The target is the RapGH repressor from Lachnospiraceae, possibly a single domain of it: MSDLGNYIKEKRIQAGLSYKELSIMTGISDTSLQRMETGKTGMPRWENLCSIAKALGFHPFEIMQTAGYITEEDINPIHRLKYLDQLNDDDMIQLQEYINFLLFKKTENEPKKGKV

The starting antibody Fv, numbered sequentially along each chain, is: VH: EVQLQESGPSLVKPSQTLSLTCSVTGDSATSDEWSWIRKFPGNKLEYMGYIYSSGSKFYHPSLKSRISITRDTSKNQYYLQLNSVTTEDTATYYCARGRLLYWGQGTSVTVSS VL: DIVLTQSPATLSVTPGDSVSLSCRASQSVDIYLHWYQQKSHESPRLLIKYAMFQASGIPSRFSGSGSGTDFTLSINSVETEDFGMYFCQQFGGLPWTFGGGTKLEIK

Computed backbone of the complex, before any changes:
Amino acid sequence: MSDLGNYIKEKRIQAGLSYKELSIMTGISDTSLQRMETGKTGMPRWENLCSIAKALGFHPFEIMQTAGYITEEDINPIHRLKYLDQLNDDDMIQLQEYINFLLFKKTENEPKKGKV
Amino acid sequence: EVQLQESGPSLVKPSQTLSLTCSVTGDSATSDEWSWIRKFPGNKLEYMGYIYSSGSKFYHPSLKSRISITRDTSKNQYYLQLNSVTTEDTATYYCARGRLLYWGQGTSVTVSS
Amino acid sequence: DIVLTQSPATLSVTPGDSVSLSCRASQSVDIYLHWYQQKSHESPRLLIKYAMFQASGIPSRFSGSGSGTDFTLSINSVETEDFGMYFCQQFGGLPWTFGGGTKLEIK
């Protein structure tokens, strides 16, 4: 909760918004917003977190992950790949080759990453 | 209070690289987008791009081949580099913080032989 | 790119008049629009944020309204220090863009 509260506070200040202004944009009361930022409440409602993310202009997955509704596994790009269960072993080899190619292109086009 | 100040050359020759520095002073708890904007003669404003505190960047597509925005967080400085300038790059250059809520004073740059 | 069209290009008024400046977006930017004032040889000054909220230190005679594609900056009883350029700026879609400006000048 304190991590979520600090996250909301940081994003609100970054957007240049007061509690009253964010309250107007989201329909969430000043008191509820203050309690969320101070971490004095339990898990905020999913709908309120979505409204805050929309008002502050960032994707709701970030605030939901911070709140504990979703995990890194839920938003990891590899879990967004569909139809992996329909691939045979030869298909998976080809997929790995393409992943390796993309990694090679990344190294060629950008400064190398330190591997130690 | 956060203050931003642009610095760099006021005159650059065509085909050279324009390099500007944004120096940031004042205590701020916010992690932010740091933007470069320019104002052409005739009062047209162009958003050039940003660097986010994490290092993520965005460049205006028309500038992408020539622009670089970087930072030195230890010096609280943000940098604009614009390669291969022409007289059409003559403008007043501003740095700005956040969603353009805090603007610097601006620095006038002329590109001329 | 989202195009912001400001009208009128020039507005000539007498101090004390009330005026409205228009900014129209080529596609919806929701409420993600700022209004700026820029006087000669000065940096842009934020007047209205998120289409409707006065920025810190801005006189109450300045107000903003609108959402989506149509936005209005209103100045009740223009004062002599209000003359200058006014720009709208959207941050609803990248690249962020500015309007061409409205010049407010003394009649």

All structures and outcomes here come from computation, and none was measured in an experiment.

What does heavy Y52R + light F53M do to the starting design, the first baseline?

Prediction: The pair is predicted to be very harmful, and the model cannot place the variant reliably. In the baseline, heavy Y52 in CDR-H2 hydrogen-bonds to target K11 and Q14, while light F53 in CDR-L2 rests against target L17, E21, I24 and M25. Flexible chains replace both flat rings, and either loss could be responsible.

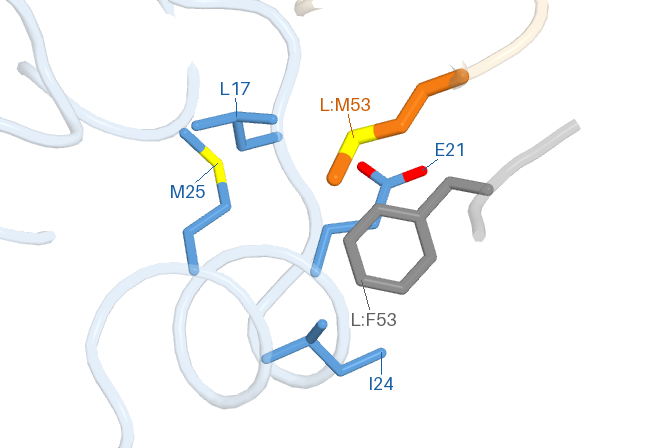
Light F53M is shown with the old side chain in gray, the new one in orange and target L17, E21, I24 and M25 in blue. These views use one predicted model apiece and draw its polar contacts as dashes; some don't hold up in repeat predictions, and the text doesn't count them.

How does heavy R99D + light Q54N fare?

Prediction: This is a much poorer predicted binder, with no dependable structure. Heavy R99 in CDR-H3 hydrogen-bonds to the backbone of target L56, whereas light Q54 only grazes target E21. Aspartate is short and cannot donate to a backbone carbonyl, making it the likelier culprit.

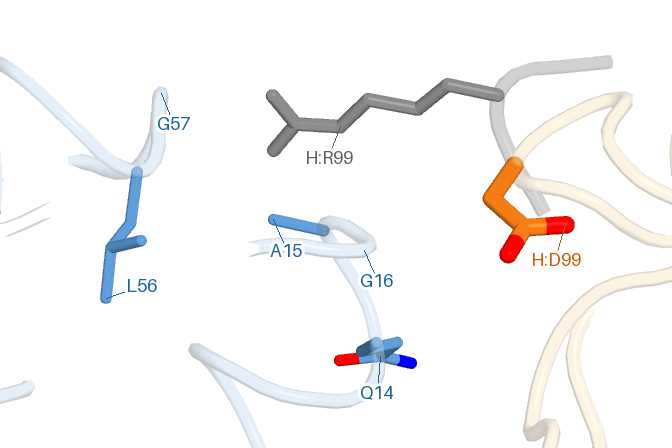
Heavy R99D is overlaid on the baseline pose near target Q14, A15, G16, L56 and G57.

What follows from heavy S31N + heavy R99H + light Y32S?

Prediction: The edits are predicted to do great harm, leaving the pose unresolved. Heavy S31 in CDR-H1 has a backbone hydrogen bond to target Q14, which a new side chain could in principle preserve. Heavy R99 and light Y32 in CDR-L1 bond to the backbone of target L56 and K54 respectively, and their shorter replacements may not reach.

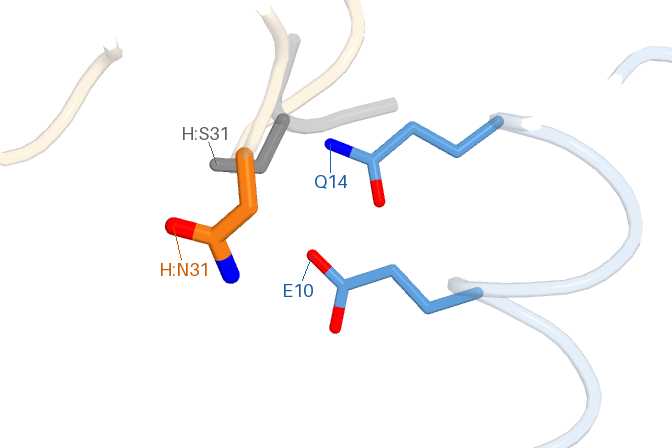
Heavy S31N is overlaid on the baseline pose beside target E10 and Q14.

What is the effect of heavy A29S + light Y32H + light A55I?

Prediction: The combination is predicted to be harmless but no real gain, so the baseline stays. The pose shifts, and light H32 hydrogen-bonds to the backbone of target K54 and A55, where tyrosine bonded only to K54. Histidine's compact polar ring appears to suit this helix end. Neither of the other positions touches the target steadily, before or after.

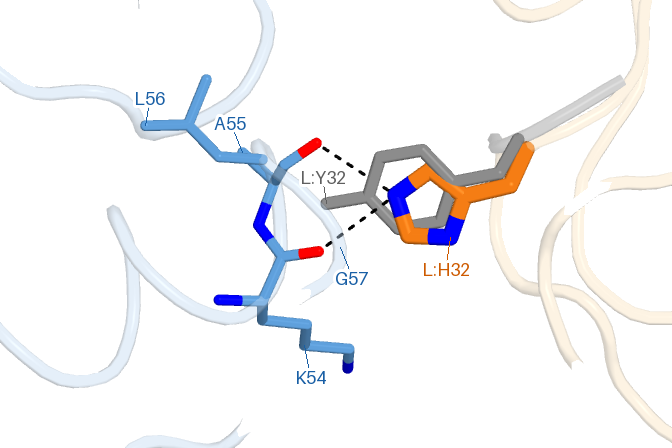
Light Y32H is shown in the new pose with target K54, A55, L56 and G57.

How does heavy T30I + light F53L compare with the baseline?

Prediction: Predicted binding is far weaker, and no trustworthy pose emerges. Heavy T30 only brushes target I13, so suspicion falls mainly on light F53L. Leucine remains hydrophobic but lacks the broad face that phenylalanine lays across target L17, I24 and M25.

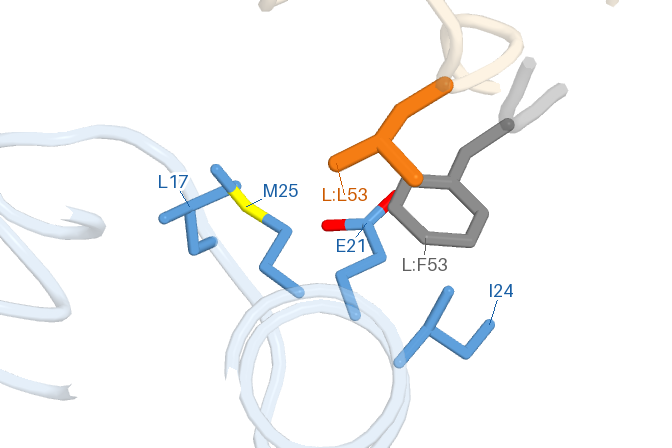
Light F53L is drawn with target L17, E21, I24 and M25.

What happens with heavy D32S + light Y32G + light Y50Q?

Prediction: These edits are predicted to be severely harmful, and the complex becomes uncertain. Light Y50 in CDR-L2 hydrogen-bonds to the backbone of target A15 and nestles against target A15, L17 and M25, a nonpolar surface that glutamine probably covers poorly. Glycine also removes the light Y32 side chain that bonds to target K54. Heavy D32 has little contact to lose.

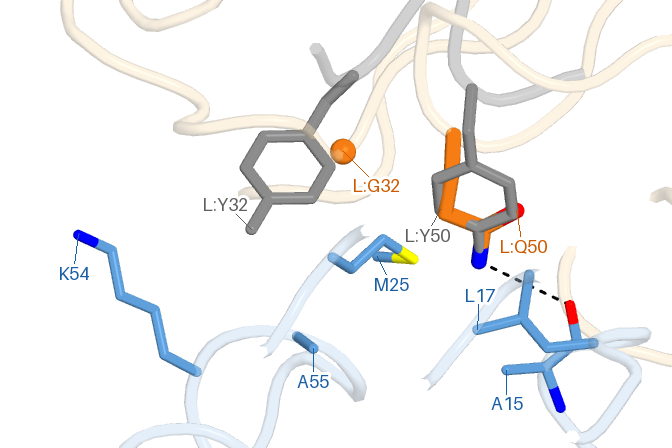
Light Y50Q and Y32G appear with target A15, L17, M25, K54 and A55.

Where does light I31L + light Y32H lead?

Prediction: The variant is a better predicted binder and becomes the baseline. Light L31 lies against target M25, as isoleucine did, and light H32 again bonds to the backbone of both target K54 and A55. Histidine brought no net gain with its earlier partners, so leucine's different branching may matter, but neither edit is tested alone.

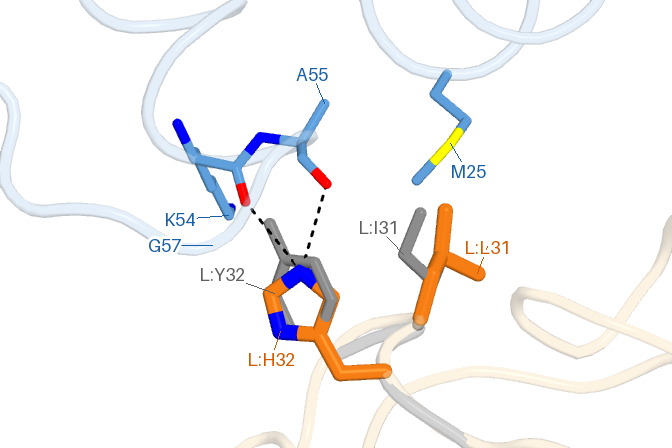
Light Y32H and I31L are shown in the new pose with target M25, K54, A55 and G57.

What does heavy S31Q + heavy L101H + light F53V do?

Prediction: It is predicted to be very harmful, with no reliable placement. Valine is probably too small to cover the patch beneath light F53. The heavy edits may contribute too, since S31 bonds to target Q14 and L101 in CDR-H3 skims target Q14, A15 and G16.

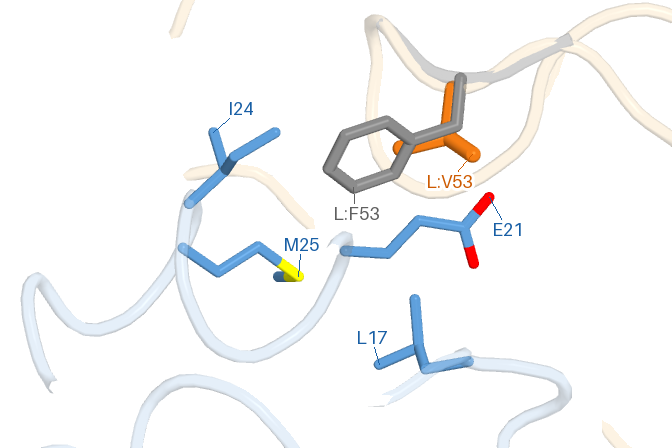
Light F53V is overlaid on the baseline pose with target L17, E21, I24 and M25.

How does light L31I + light H32V + light Y50L turn out?

Prediction: A much poorer predicted binder results, its pose undetermined. Light position 31 merely returns to its starting residue. Valine and leucine, however, have no side-chain donors to replace the bonds from light H32 to target K54 and A55 or from light Y50 to target A15, a plausible cause of the loss.

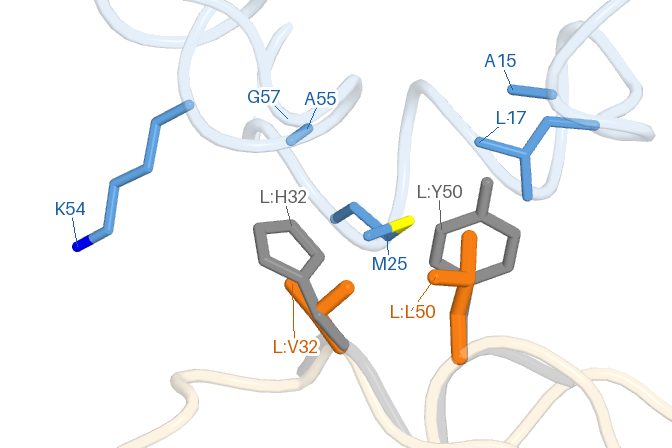
Light Y50L and H32V are overlaid on the baseline pose with target A15, L17, M25, K54, A55 and G57.

What comes of heavy R99M + light F53W?

Prediction: The predicted harm is large, and the model settles on no convincing complex. Methionine is long but cannot reproduce the hydrogen bond from heavy R99 to target L56. Tryptophan is aromatic but may be too bulky for the site of light F53. The two effects cannot be separated.

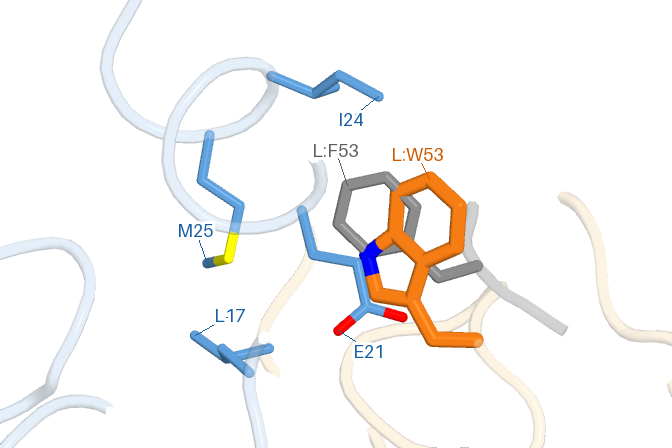
Light F53W is drawn against target L17, E21, I24 and M25.

What is the result of heavy S31Y + heavy S56D + light Y50F?

Prediction: This is a poorer predicted binder, in a shifted pose. Light F50 still covers target A15, L17 and M25 but, lacking the hydroxyl, loses the bond to A15, which may explain part of the decline. Heavy Y31 leans on target Q14 in place of serine's backbone bond, and heavy D32 gains a hydrogen bond to Q14. Heavy position 56 has no steady contact either way.

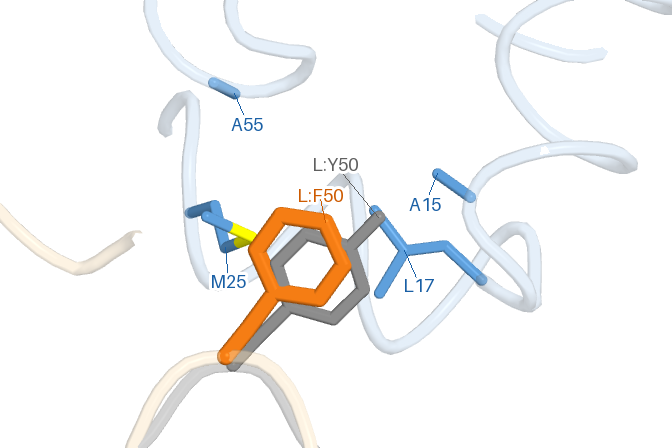
Light Y50F is shown in the new pose with target A15, L17, M25 and A55.

How does heavy Y52K + heavy K57T + light A55I fare?

Prediction: The set is predicted to be helpful, and it is carried forward as the baseline. Heavy Y52 only grazes target K11 and Q14 in the preceding baseline, and none of the new side chains holds a steady contact. The pose shifts, with heavy D32 settling against target Q14 and heavy S31 losing its backbone bond there. These contacts do not clearly explain the gain.

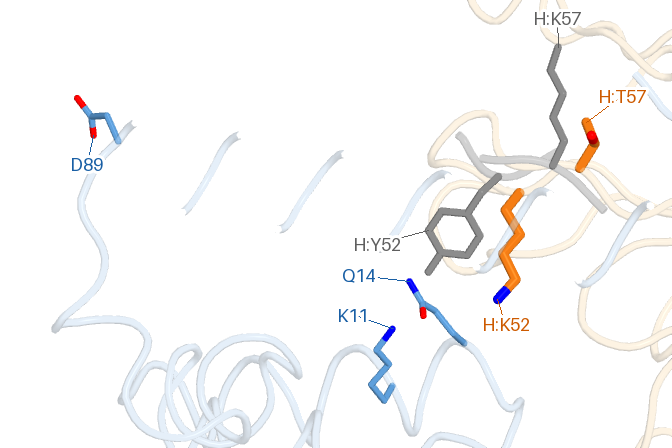
Heavy Y52K and K57T are drawn with target K11, Q14 and D89.

What does heavy D32S + heavy L101G + light Y50A do to this baseline?

Prediction: It is predicted to be highly harmful, and no credible pose remains. Alanine strips away the light Y50 ring and hydroxyl that engage target A15, L17 and M25. Heavy D32, against target Q14, and heavy L101, near target A15 and G16, also shrink, so too little surface probably remains.

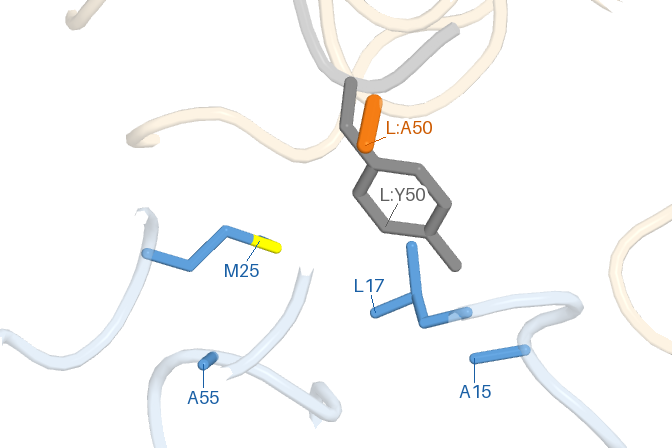
Light Y50A appears with target A15, L17, M25 and A55.

What happens with heavy T30A + light F53Y?

Prediction: Predicted binding falls sharply. Light Y53 keeps contact with target L17, E21 and M25 and adds a hydrogen bond to the E21 backbone, but loses target I24. Heavy T30 rests on target I13 in this baseline, whereas alanine only brushes target Q14. The new bond apparently cannot make up for the lost nonpolar contacts.

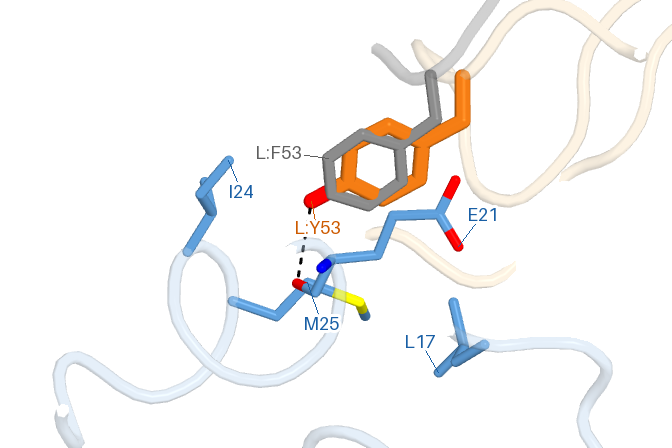
Light F53Y is shown with target L17, E21, I24 and M25.

How does heavy D32N + heavy L101N + light L31K compare?

Prediction: The edits are predicted to be harmful, though the contacts change little. Heavy N32 still meets target Q14, and light K31 still meets target M25, while heavy N101 loses leucine's faint touch on target A15 and G16. A charged lysine may suit the methionine less well, but the contacts leave the cause open.

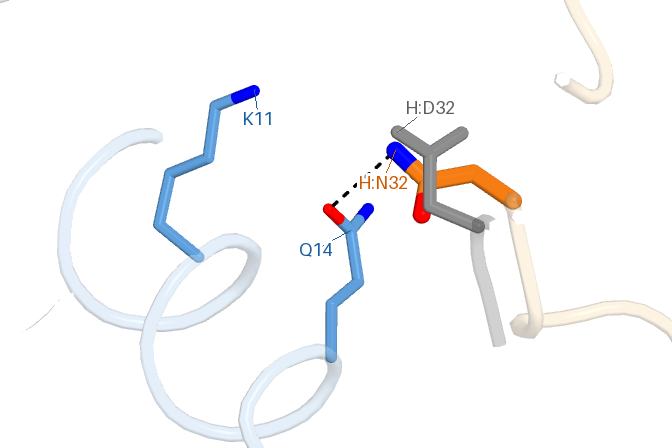
Heavy D32N is drawn beside target K11 and Q14.

What is the effect of heavy R99S + light Y50T?

Prediction: The variant is a far poorer predicted binder and cannot be placed with confidence. Both new residues carry hydroxyls, but they are probably too short to reach the backbone of target L56 and A15 as heavy R99 and light Y50 do.

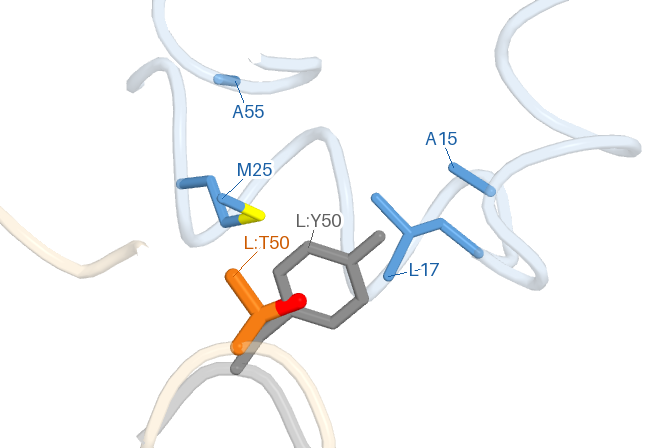
Light Y50T is shown with target A15, L17, M25 and A55.

What follows from heavy D32N + heavy R99S + light H32L?

Prediction: Substantial harm is predicted. Heavy S99 has no steady contact, and light L32 sits against target G57 without histidine's bonds to target K54 and A55. Heavy N32 stays on target Q14, and light D30 gains contact with target K54. Nonbonding contact seems a poor substitute for the lost backbone hydrogen bonds.

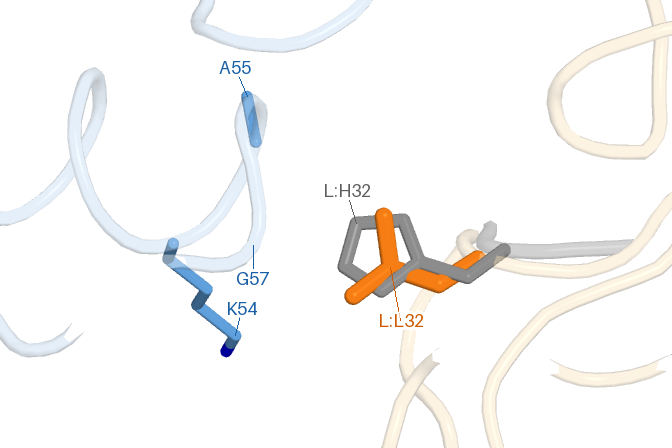
Light H32L is drawn with target K54, A55 and G57.

How does heavy R99F + light F53N turn out?

Prediction: This is a much poorer predicted binder, and its pose shifts. Heavy F99 lies against target A15 and gives up the bond to target L56. Light N53 retains only target E21, losing L17, I24 and M25, while light D30 picks up target K54. Both edits plausibly put the wrong chemistry at their sites.

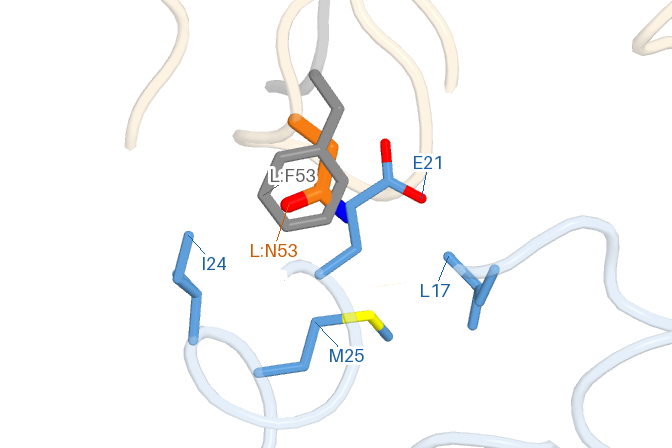
Light F53N is shown with target L17, E21, I24 and M25.

The best design carries heavy Y52K + heavy K57T + light I31L + light Y32H + light A55I. It is a far better predicted binder than the start, with a confidently modelled interface.

Its sequence is: VH: EVQLQESGPSLVKPSQTLSLTCSVTGDSATSDEWSWIRKFPGNKLEYMGYIKSSGSTFYHPSLKSRISITRDTSKNQYYLQLNSVTTEDTATYYCARGRLLYWGQGTSVTVSS VL: DIVLTQSPATLSVTPGDSVSLSCRASQSVDLHLHWYQQKSHESPRLLIKYAMFQISGIPSRFSGSGSGTDFTLSINSVETEDFGMYFCQQFGGLPWTFGGGTKLEIK

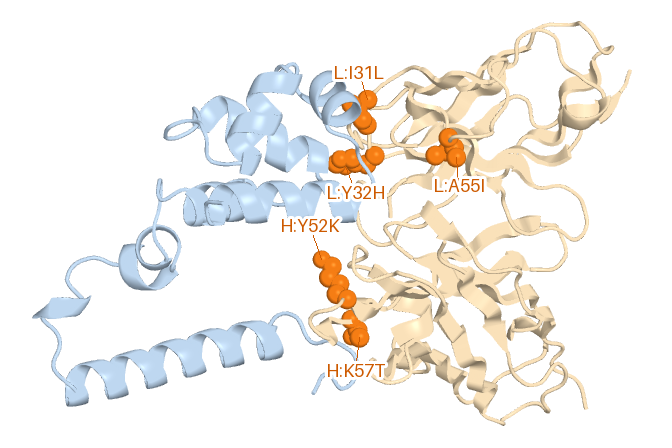
The final complex shows the target in pale blue, the binder in pale orange and the side chains that differ from the start as orange spheres.

For this target, the predictions favor close coverage of the nonpolar patch formed by A15, L17, I24 and M25. They favor phenylalanine at light 53, tyrosine with its hydroxyl bond to target A15 at light 50, and leucine against target M25 at light 31. Around that patch they favor hydrogen bonds to the target backbone: heavy R99 to L56, light H32 to K54 and A55, and framework light K49 to G16. Light K49 also forms a salt bridge with target E21, though no trial edits it. Heavy T30 and D32 add contact with target I13 and Q14, while heavy 52 does not need a ring.

The predictions argue against shortening heavy R99 or removing its donors, putting tiny or aliphatic residues at light 32, and replacing light Y50 or F53, even with another aromatic. Every trial combines edits, so these preferences rest on recurring patterns and not on isolated tests.